# Side-chain substitutions in a minibinder against a barstar domain protein

The target is a barstar (barnase inhibitor) domain-containing protein from Flavobacteriaceae.

Target sequence: MNYQGIVLFNNVDHFDKAINNYEDNDAKIIEFDIEEISNSQQLHFELKSRLYLPSYYNNTFESLLECMLEYEIDEDGLVLIFEQMDKLPFKNLYSLLDVFATVAKAKQEEGLKFVVLAQVDNAYFKLYKPLNTPDFICWNEKEKK

Starting minibinder: QEEIEAIEDFLEGYSSDEQEIIILIAQIQIVERRLRNGSGDPARNQRRLRMSRRALRRVLREV

Predicted starting complex, target first:
């Protein structure tokens, strides 16, 4: 449907179906290669590389937020894909999701679609504390209630 | 990842679109190598290949 922000999936088939639905639209879709990431430096490299972030990006989440707030999203929207996102160390995962939720709110205020499809292997995945922008993260509607 | 980092340093003189195209081609080659070598999860790597090729076609359409 018309998600804005982070959508969590535990079920890989639901995740794959969501990806296929966005593929059928003309959105820009970027998938991140989480299995190659074991530390913060590698995470920031993957982010810079996949998003083609500008040279002033300094491998901090503050800089990521600045870059993503200015990131150009066309009328078809931007979709980011993370499979097995809960493999990231918790501090990095929390900070990354917090940036994405904040960006999703800002882009919504501009009428722009920004969606993050995040699959997690842990069916009981739960953030230790709420995000600073908590209304822009949800479970896929078919995941457990 | 190390291959992409080296390519980014080399590319400083190219336009933004040219840099994106070259990086996407490198990313495709990396995933193709994984599939040839049987490393990683083949289903995930097949999707990554599909997504990288889609991204490349999209960039080339805009140039």
């Amino acid at each position: 449907m018309n998600y804005q922000g982070i959508v969590l999936f535990n079920n890989v088939d639901h995740f794959d179906k969501a990806i296929n639905n966005y593929e059928d639209n003309d959105a820009k879709i970027i998938e991140f290669d989480i299995e190659e990431i074991s530390n913060s430096q590698q995470l920031h490299f993957e982010l810079k590389s996949r998003l083609y972030l500008p040279s002033y990006y300094n491998n901090t989440f503050e800089s990521l937020l600045e870059c993503m707030l200015e990131y150009e999203i066309d009328e078809d929207g931007l979709v980011l894909i993370f499979e097995q996102m809960d493999k990231l160390p918790f501090k990095n995962l929390y900070s990354l999701l917090d940036v994405f939720a904040t960006v999703a709110k800002a882009k919504q205020e501009e009428g722009l679609k920004f969606v993050v499809l995040a699959q997690v292997d842990n069916a009981y995945f739960k953030l230790y504390k709420p995000l600073n922008t908590p209304d822009f993260i949800c479970w896929n509607e078919k995941e457990k209630k | 990842q190390e291959e992409i980092e080296a390519i980014e340093d080399f590319l400083e003189g190219y336009s933004s679109d040219e840099q994106e195209i070259i990086i996407l081609i490198a990313q495709i080659q990396i995933v193709e190598r994984r599939l040839r070598n049987g490393s990683g999860d083949p289903a995930r790597n097949q999707r990554r290949l599909r997504m990288s090729r889609r991204a490349l076609r999209r960039v080339l359409r805009e140039v």

Every structure and change in binding described here is a computed prediction, not a measurement.

## L24V, M51Q, R58Q and R61K

True or false: L24V, M51Q, R58Q and R61K would cost the binder some binding. True, a large loss is predicted, and the starting design remains the running best.

Originally, the binder's third helix rests M51 against target E23 and I29, while R58 and R61 form salt bridges with target D74 and D26, respectively. Binder L24 has no lasting contact. The variant cannot be placed reliably, so blaming lost packing or charge pairing is only an inference.

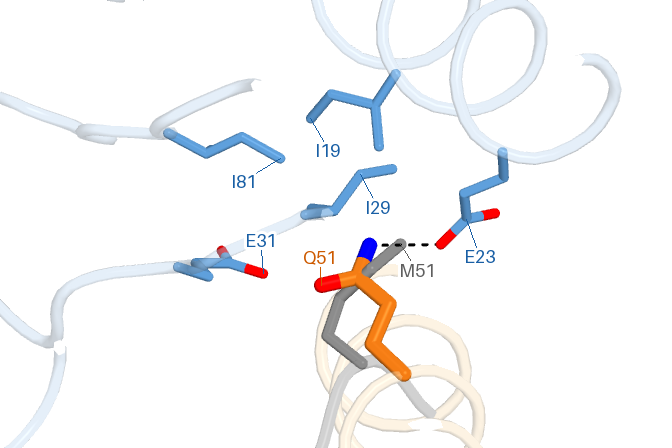
M51Q near target E23 and I29, with the old side chain gray, the new one orange and target residues blue. Dashes in these pictures mark polar contacts in a single prediction; some don't hold up in repeat predictions, and the text doesn't count them.

## Q27T and R48Y

Do Q27T and R48Y weaken binding? Yes, they are predicted to.

On the second helix, the shorter T27 loses glutamine's hydrogen bond to target R50. On the third, Y48 trades salt bridges with target E31, D33 and E35 for packing and a hydrogen bond with E36. The binder also sits differently, making the two effects hard to separate.

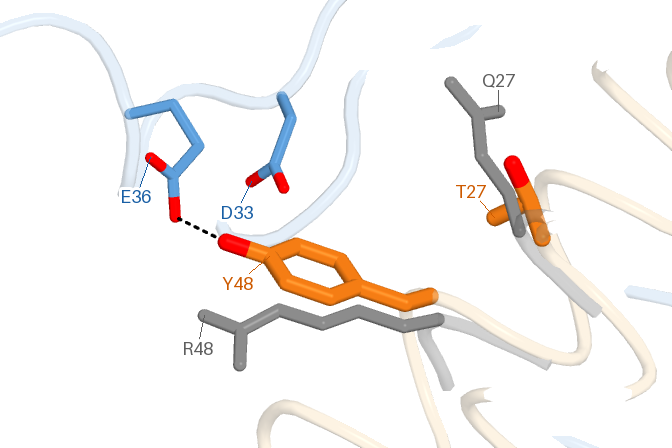
R48Y and Q27T with target D33 and E36, the old binder overlaid on the new pose.

## E5Q, M51I, A55E and E62K

Do E5Q, M51I, A55E and E62K compromise binding relative to the running best? No, they are a predicted improvement, and all four carry forward.

Binder Q5 still lies against target F45, and I51 keeps methionine's contact with target I29 while losing E23. Where alanine made no steady contact, E55 touches target K28 and I29 and hydrogen-bonds to the I29 backbone. E62K removes a negative charge from beside target D74. The added contacts and reduced repulsion may both help.

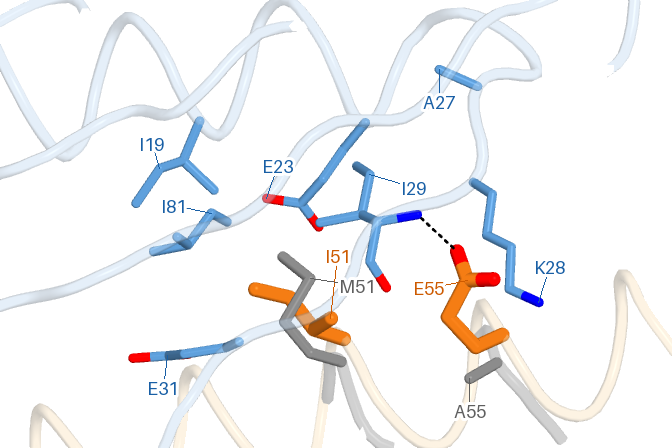
M51I and A55E beside target E23, K28 and I29.

## E8D, R48K, R54N and E55R

Is the E8D, R48K, R54N and E55R variant a stronger binder? No, it is predicted to be much weaker.

Binder D8 swaps a hydrogen bond to target S49 for a salt bridge with target K48. The binder's own K48 keeps only the bridge to target D33. N54 hydrogen-bonds to target E23 but lacks arginine's reach along the backbone of E23, N25 and A27, and R55 puts positive charge beside target K28. These changes plausibly add up, along with looser contact between the first helix and target F45.

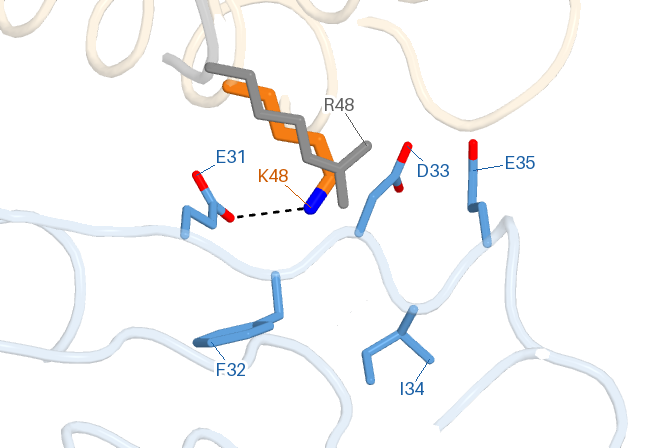
R48K next to target E31, D33 and E35.

## I23L and R44H

Thinking about I23L and R44H for the binder: worth it? Probably not; binding is predicted to fall.

Binder L23 touches target Y52 just as isoleucine does. On the third helix, R44 bridges to target E35 and E83 and hydrogen-bonds to Q84, whereas the shorter, mostly neutral histidine engages only E83. Losing positive charge in this acidic patch seems the likelier cause.

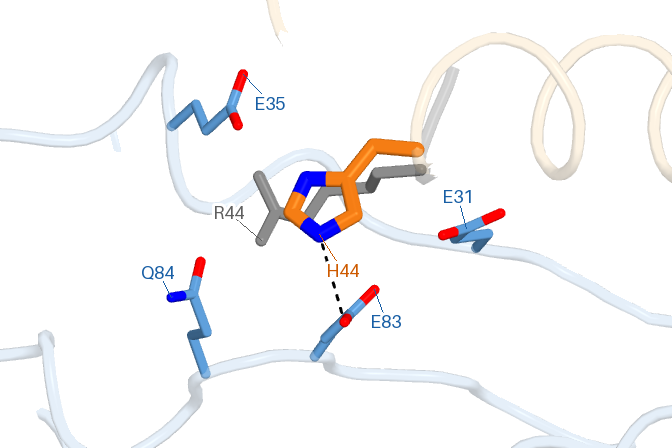
R44H among target E35, E83 and Q84.

## R44E and E55L

Is R44E with E55L an upgrade over the running best? No, it is a steep predicted downgrade.

R44E reverses the charge facing target E35 and E83, and E55L removes the side chain that hydrogen-bonds to the target's I29 backbone. Repulsion is a reasonable suspect, but there is no dependable bound structure to confirm it.

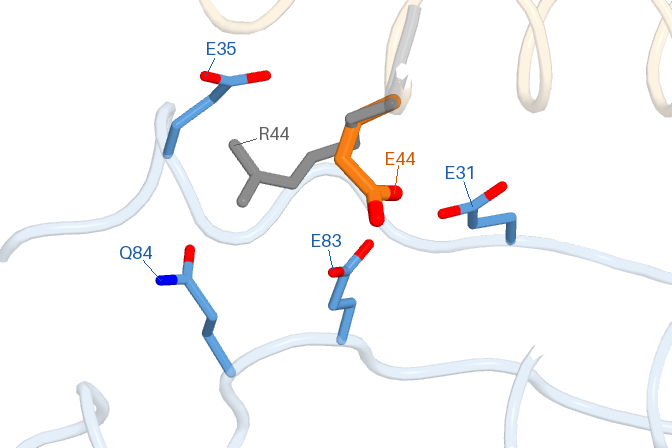
R44E near target E35, E83 and Q84, the variant overlaid on the earlier design's pose.

## Q19P, Q27P, R34K and R58I

True or false: Q19P, Q27P, R34K and R58I would cost some binding. True, and the computed loss is large.

Binder P19 and P27 still touch target Y52 and R50, respectively, but lose the glutamines' hydrogen bonds. Proline also lacks the backbone NH a helix relies on, so the pair may strain the second helix. Binder K34 preserves the salt bridges to target D33 and E36, while I58 gives up arginine's hold on target D26, A27, K28 and D74.

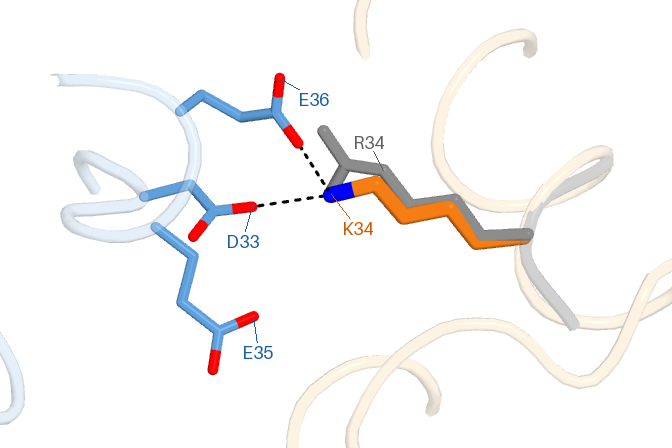
R34K facing target D33, E35 and E36.

## R44D and E55K

Do R44D and E55K weaken binding? Yes, according to the prediction.

Binder D44 sits near the like-charged target E35, where arginine had a salt bridge. The binder adopts a different pose, with position 55 leaving target K28 and I29 to touch E31 and pair with D33. That new pairing apparently cannot cover the losses.

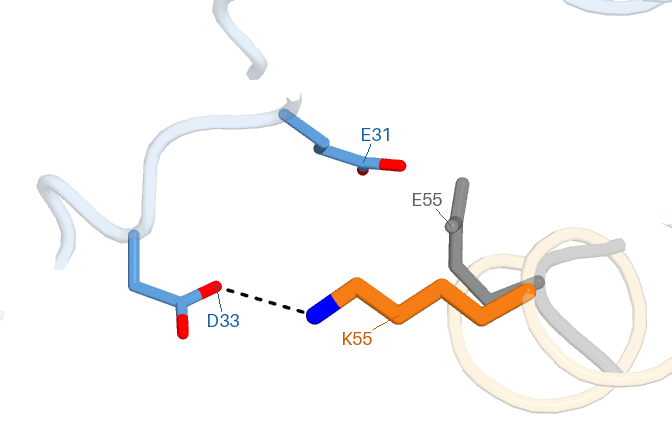
E55K with target E31 and D33, the old binder overlaid on the new pose.

## E8Q, I51A, R54L and E55N

Do E8Q, I51A, R54L and E55N compromise binding relative to the running best? Yes, predicted binding falls sharply.

Alanine at 51 offers less surface to target I29, and leucine at 54 cannot reproduce arginine's hydrogen bonds to the target backbone. The other substitutions alter hydrogen-bond partners of target S49 and I29. This reasoning rests on the old contacts, because the variant's placement is uncertain.

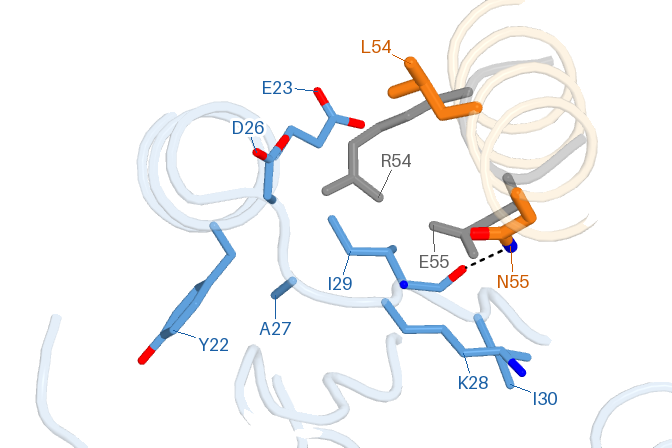
R54L and E55N with target E23, A27, K28 and I29.

## E8L, D41E, E55W and R58F

Is the E8L, D41E, E55W and R58F variant a stronger binder? No, it is modelled as weaker.

Binder L8 exchanges a hydrogen bond to target S49 for contact with F45, and loop position 41 only grazes target E35 either way. W55 and F58 lean on target K28 and D26, respectively, but the backbone hydrogen bonds from both positions disappear, as does the bridge to target D74. Aromatic bulk seems a poor replacement here.

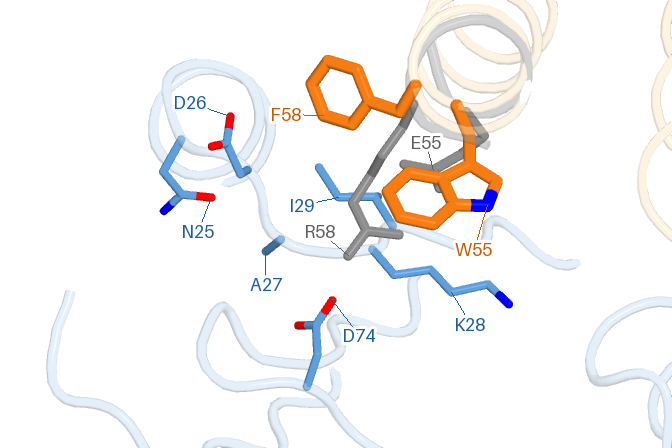
R58F and E55W near target D26, K28, I29 and D74.

## R48A and R58L

Are R48A and R58L worth making? Not for binding; little change is expected, and the running best stays.

Binder A48 and L58 merely brush the target, giving up salt bridges to its E31, D33, E35 and D74. Binder E8 gains some packing against target S49, but the contacts do not explain why binding holds. Exposed salt bridges compete with water, so these may be worth less than they appear.

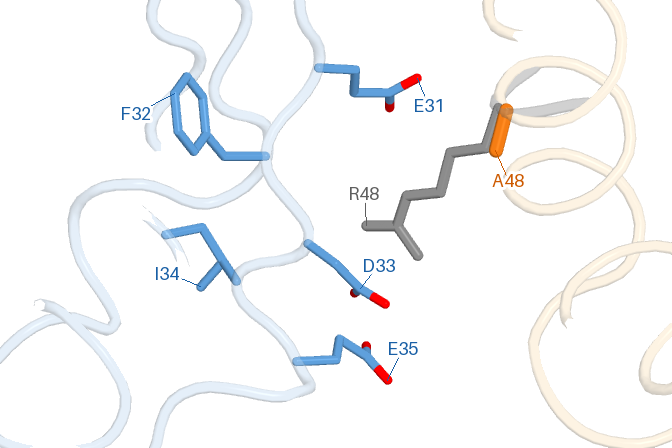
R48A opposite target E31, D33 and E35.

## E8M and R48Q

Is E8M with R48Q an upgrade over the running best? Yes, it is a predicted upgrade, and both are kept.

On the first helix, E8's hydrogen bond to target S49 gives way to methionine lying across target F45, K48 and S49, a plausible fit for a flexible, nonpolar chain. Binder Q48 still rests on target E31 and D33, with a hydrogen bond to D33 replacing the salt bridges. The gain comes even though binder E55 loses its packing and backbone hydrogen bond, suggesting those are dispensable.

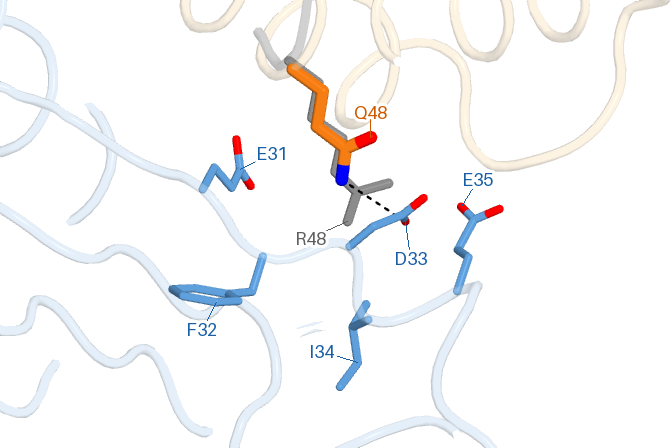
R48Q alongside target E31, D33 and E35.

## S16K, V31T, R34K and N37R

True or false: S16K, V31T, R34K and N37R would cost some binding. False; the binder is predicted to gain, and this becomes the running best.

All four lie on the second helix. K16 just reaches target Y52, T31 and R37 make no lasting contact, and K34 keeps arginine's bridges to target D33 and E36. Elsewhere, binder Q48 moves its hydrogen bond from target D33 to the E31 backbone. The contacts offer no clear explanation, though extra positive charge may suit this acidic surface.

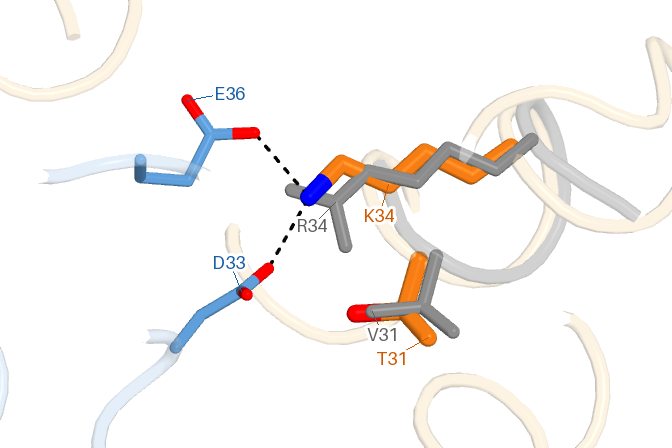
R34K and V31T with target D33 and E36.

## I4K, R58W, R61K and K62L

Do I4K, R58W, R61K and K62L weaken binding? Yes, by a wide margin in the prediction.

Binder K4 keeps contact with target F45 and adds a salt bridge to E46. At the other end, W58 touches only target D26, K61 loses a faint contact with it, and neither 58 nor 62 pairs with target D74 any longer. Since binding was predicted to survive R58L, the combined changes are a likelier cause than losing R58 alone.

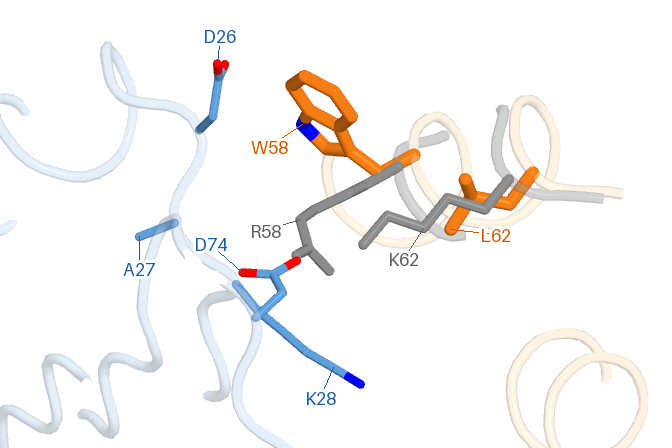
R58W and K62L near target D26, K28 and D74.

## S15P and Q48I

Do S15P and Q48I compromise binding relative to the running best? No, predicted binding improves, and both carry forward.

Binder I48 drops the hydrogen bond to the target's E31 backbone and nestles against E31 and D33. Nearby, binder K34 gains a bridge to target E35, and R44 gains packing against target I34 and E83. Position 15 has no steady target contact before or after, though proline might stiffen its loop. Either substitution could contribute.

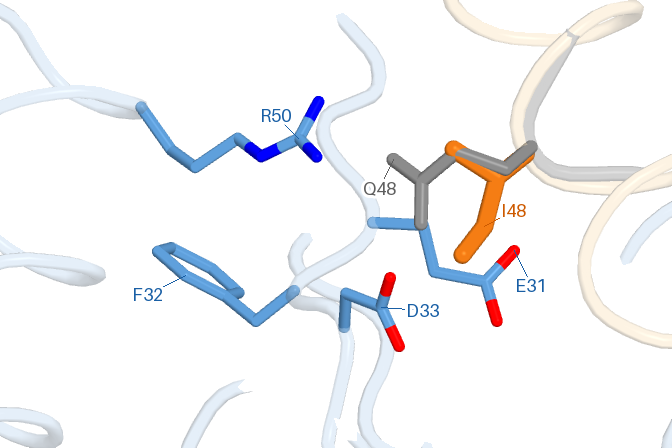
Q48I with target E31, F32, D33 and R50.

## Q1K, E20S, Q27M and R58Q

Is the Q1K, E20S, Q27M and R58Q variant a stronger binder? No, it is expected to be far weaker, so none is kept.

In the running best, Q1 hydrogen-bonds to the target backbone at E36 and Q42, Q27 does so at S49, and R58 at D26. Binder E20 rests against target Y52. Disturbing so many separate footholds may be too much, but the variant has no reliable pose from which to judge.

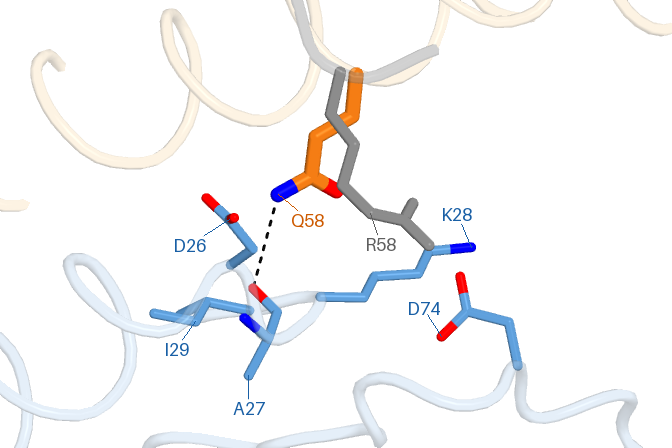
R58Q with target D26, A27, K28 and D74.

## The overall best design

The best design is the variant that adds S15P and Q48I. It has a confidently modelled interface and is predicted to bind far better than the start, from which it differs by E5Q, E8M, S15P, S16K, V31T, R34K, N37R, R48I, M51I, A55E and E62K.

Final sequence: QEEIQAIMDFLEGYPKDEQEIIILIAQIQITERKLRRGSGDPARNQRILRISRRELRRVLRKV

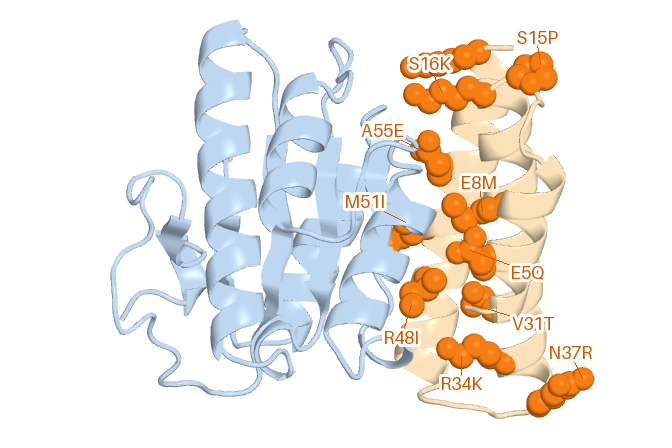
The whole final complex, with the target pale blue, the binder pale orange and side chains that differ from the start as orange spheres.

## What this target wants from a binder

Every variant combines substitutions, so preferences at single positions are inferences.

The predictions favor long, positive side chains facing the target's acidic patch: binder R44 at target E83, R47 at target D16, E31 and E83, and lysine or arginine at 34 for target D33 and E36. Position 48 needs no charge despite its acidic neighbors, and the best design packs isoleucine there.

They also favor nonpolar contact, with binder I4 and M8 on target F45, I23 on target Y52 and I51 on target I29. Hydrogen bonds from binder Q1, Q27 and R54 to the target backbone complete the fit, with R58 and K62 pairing with target D74, although R58 is replaceable in one combination.

The changes to avoid are those that accompany predicted losses: an acid or histidine at binder position 44, shorter side chains at 54, prolines within the second helix, and stripping positive charge from 58 and 62 together.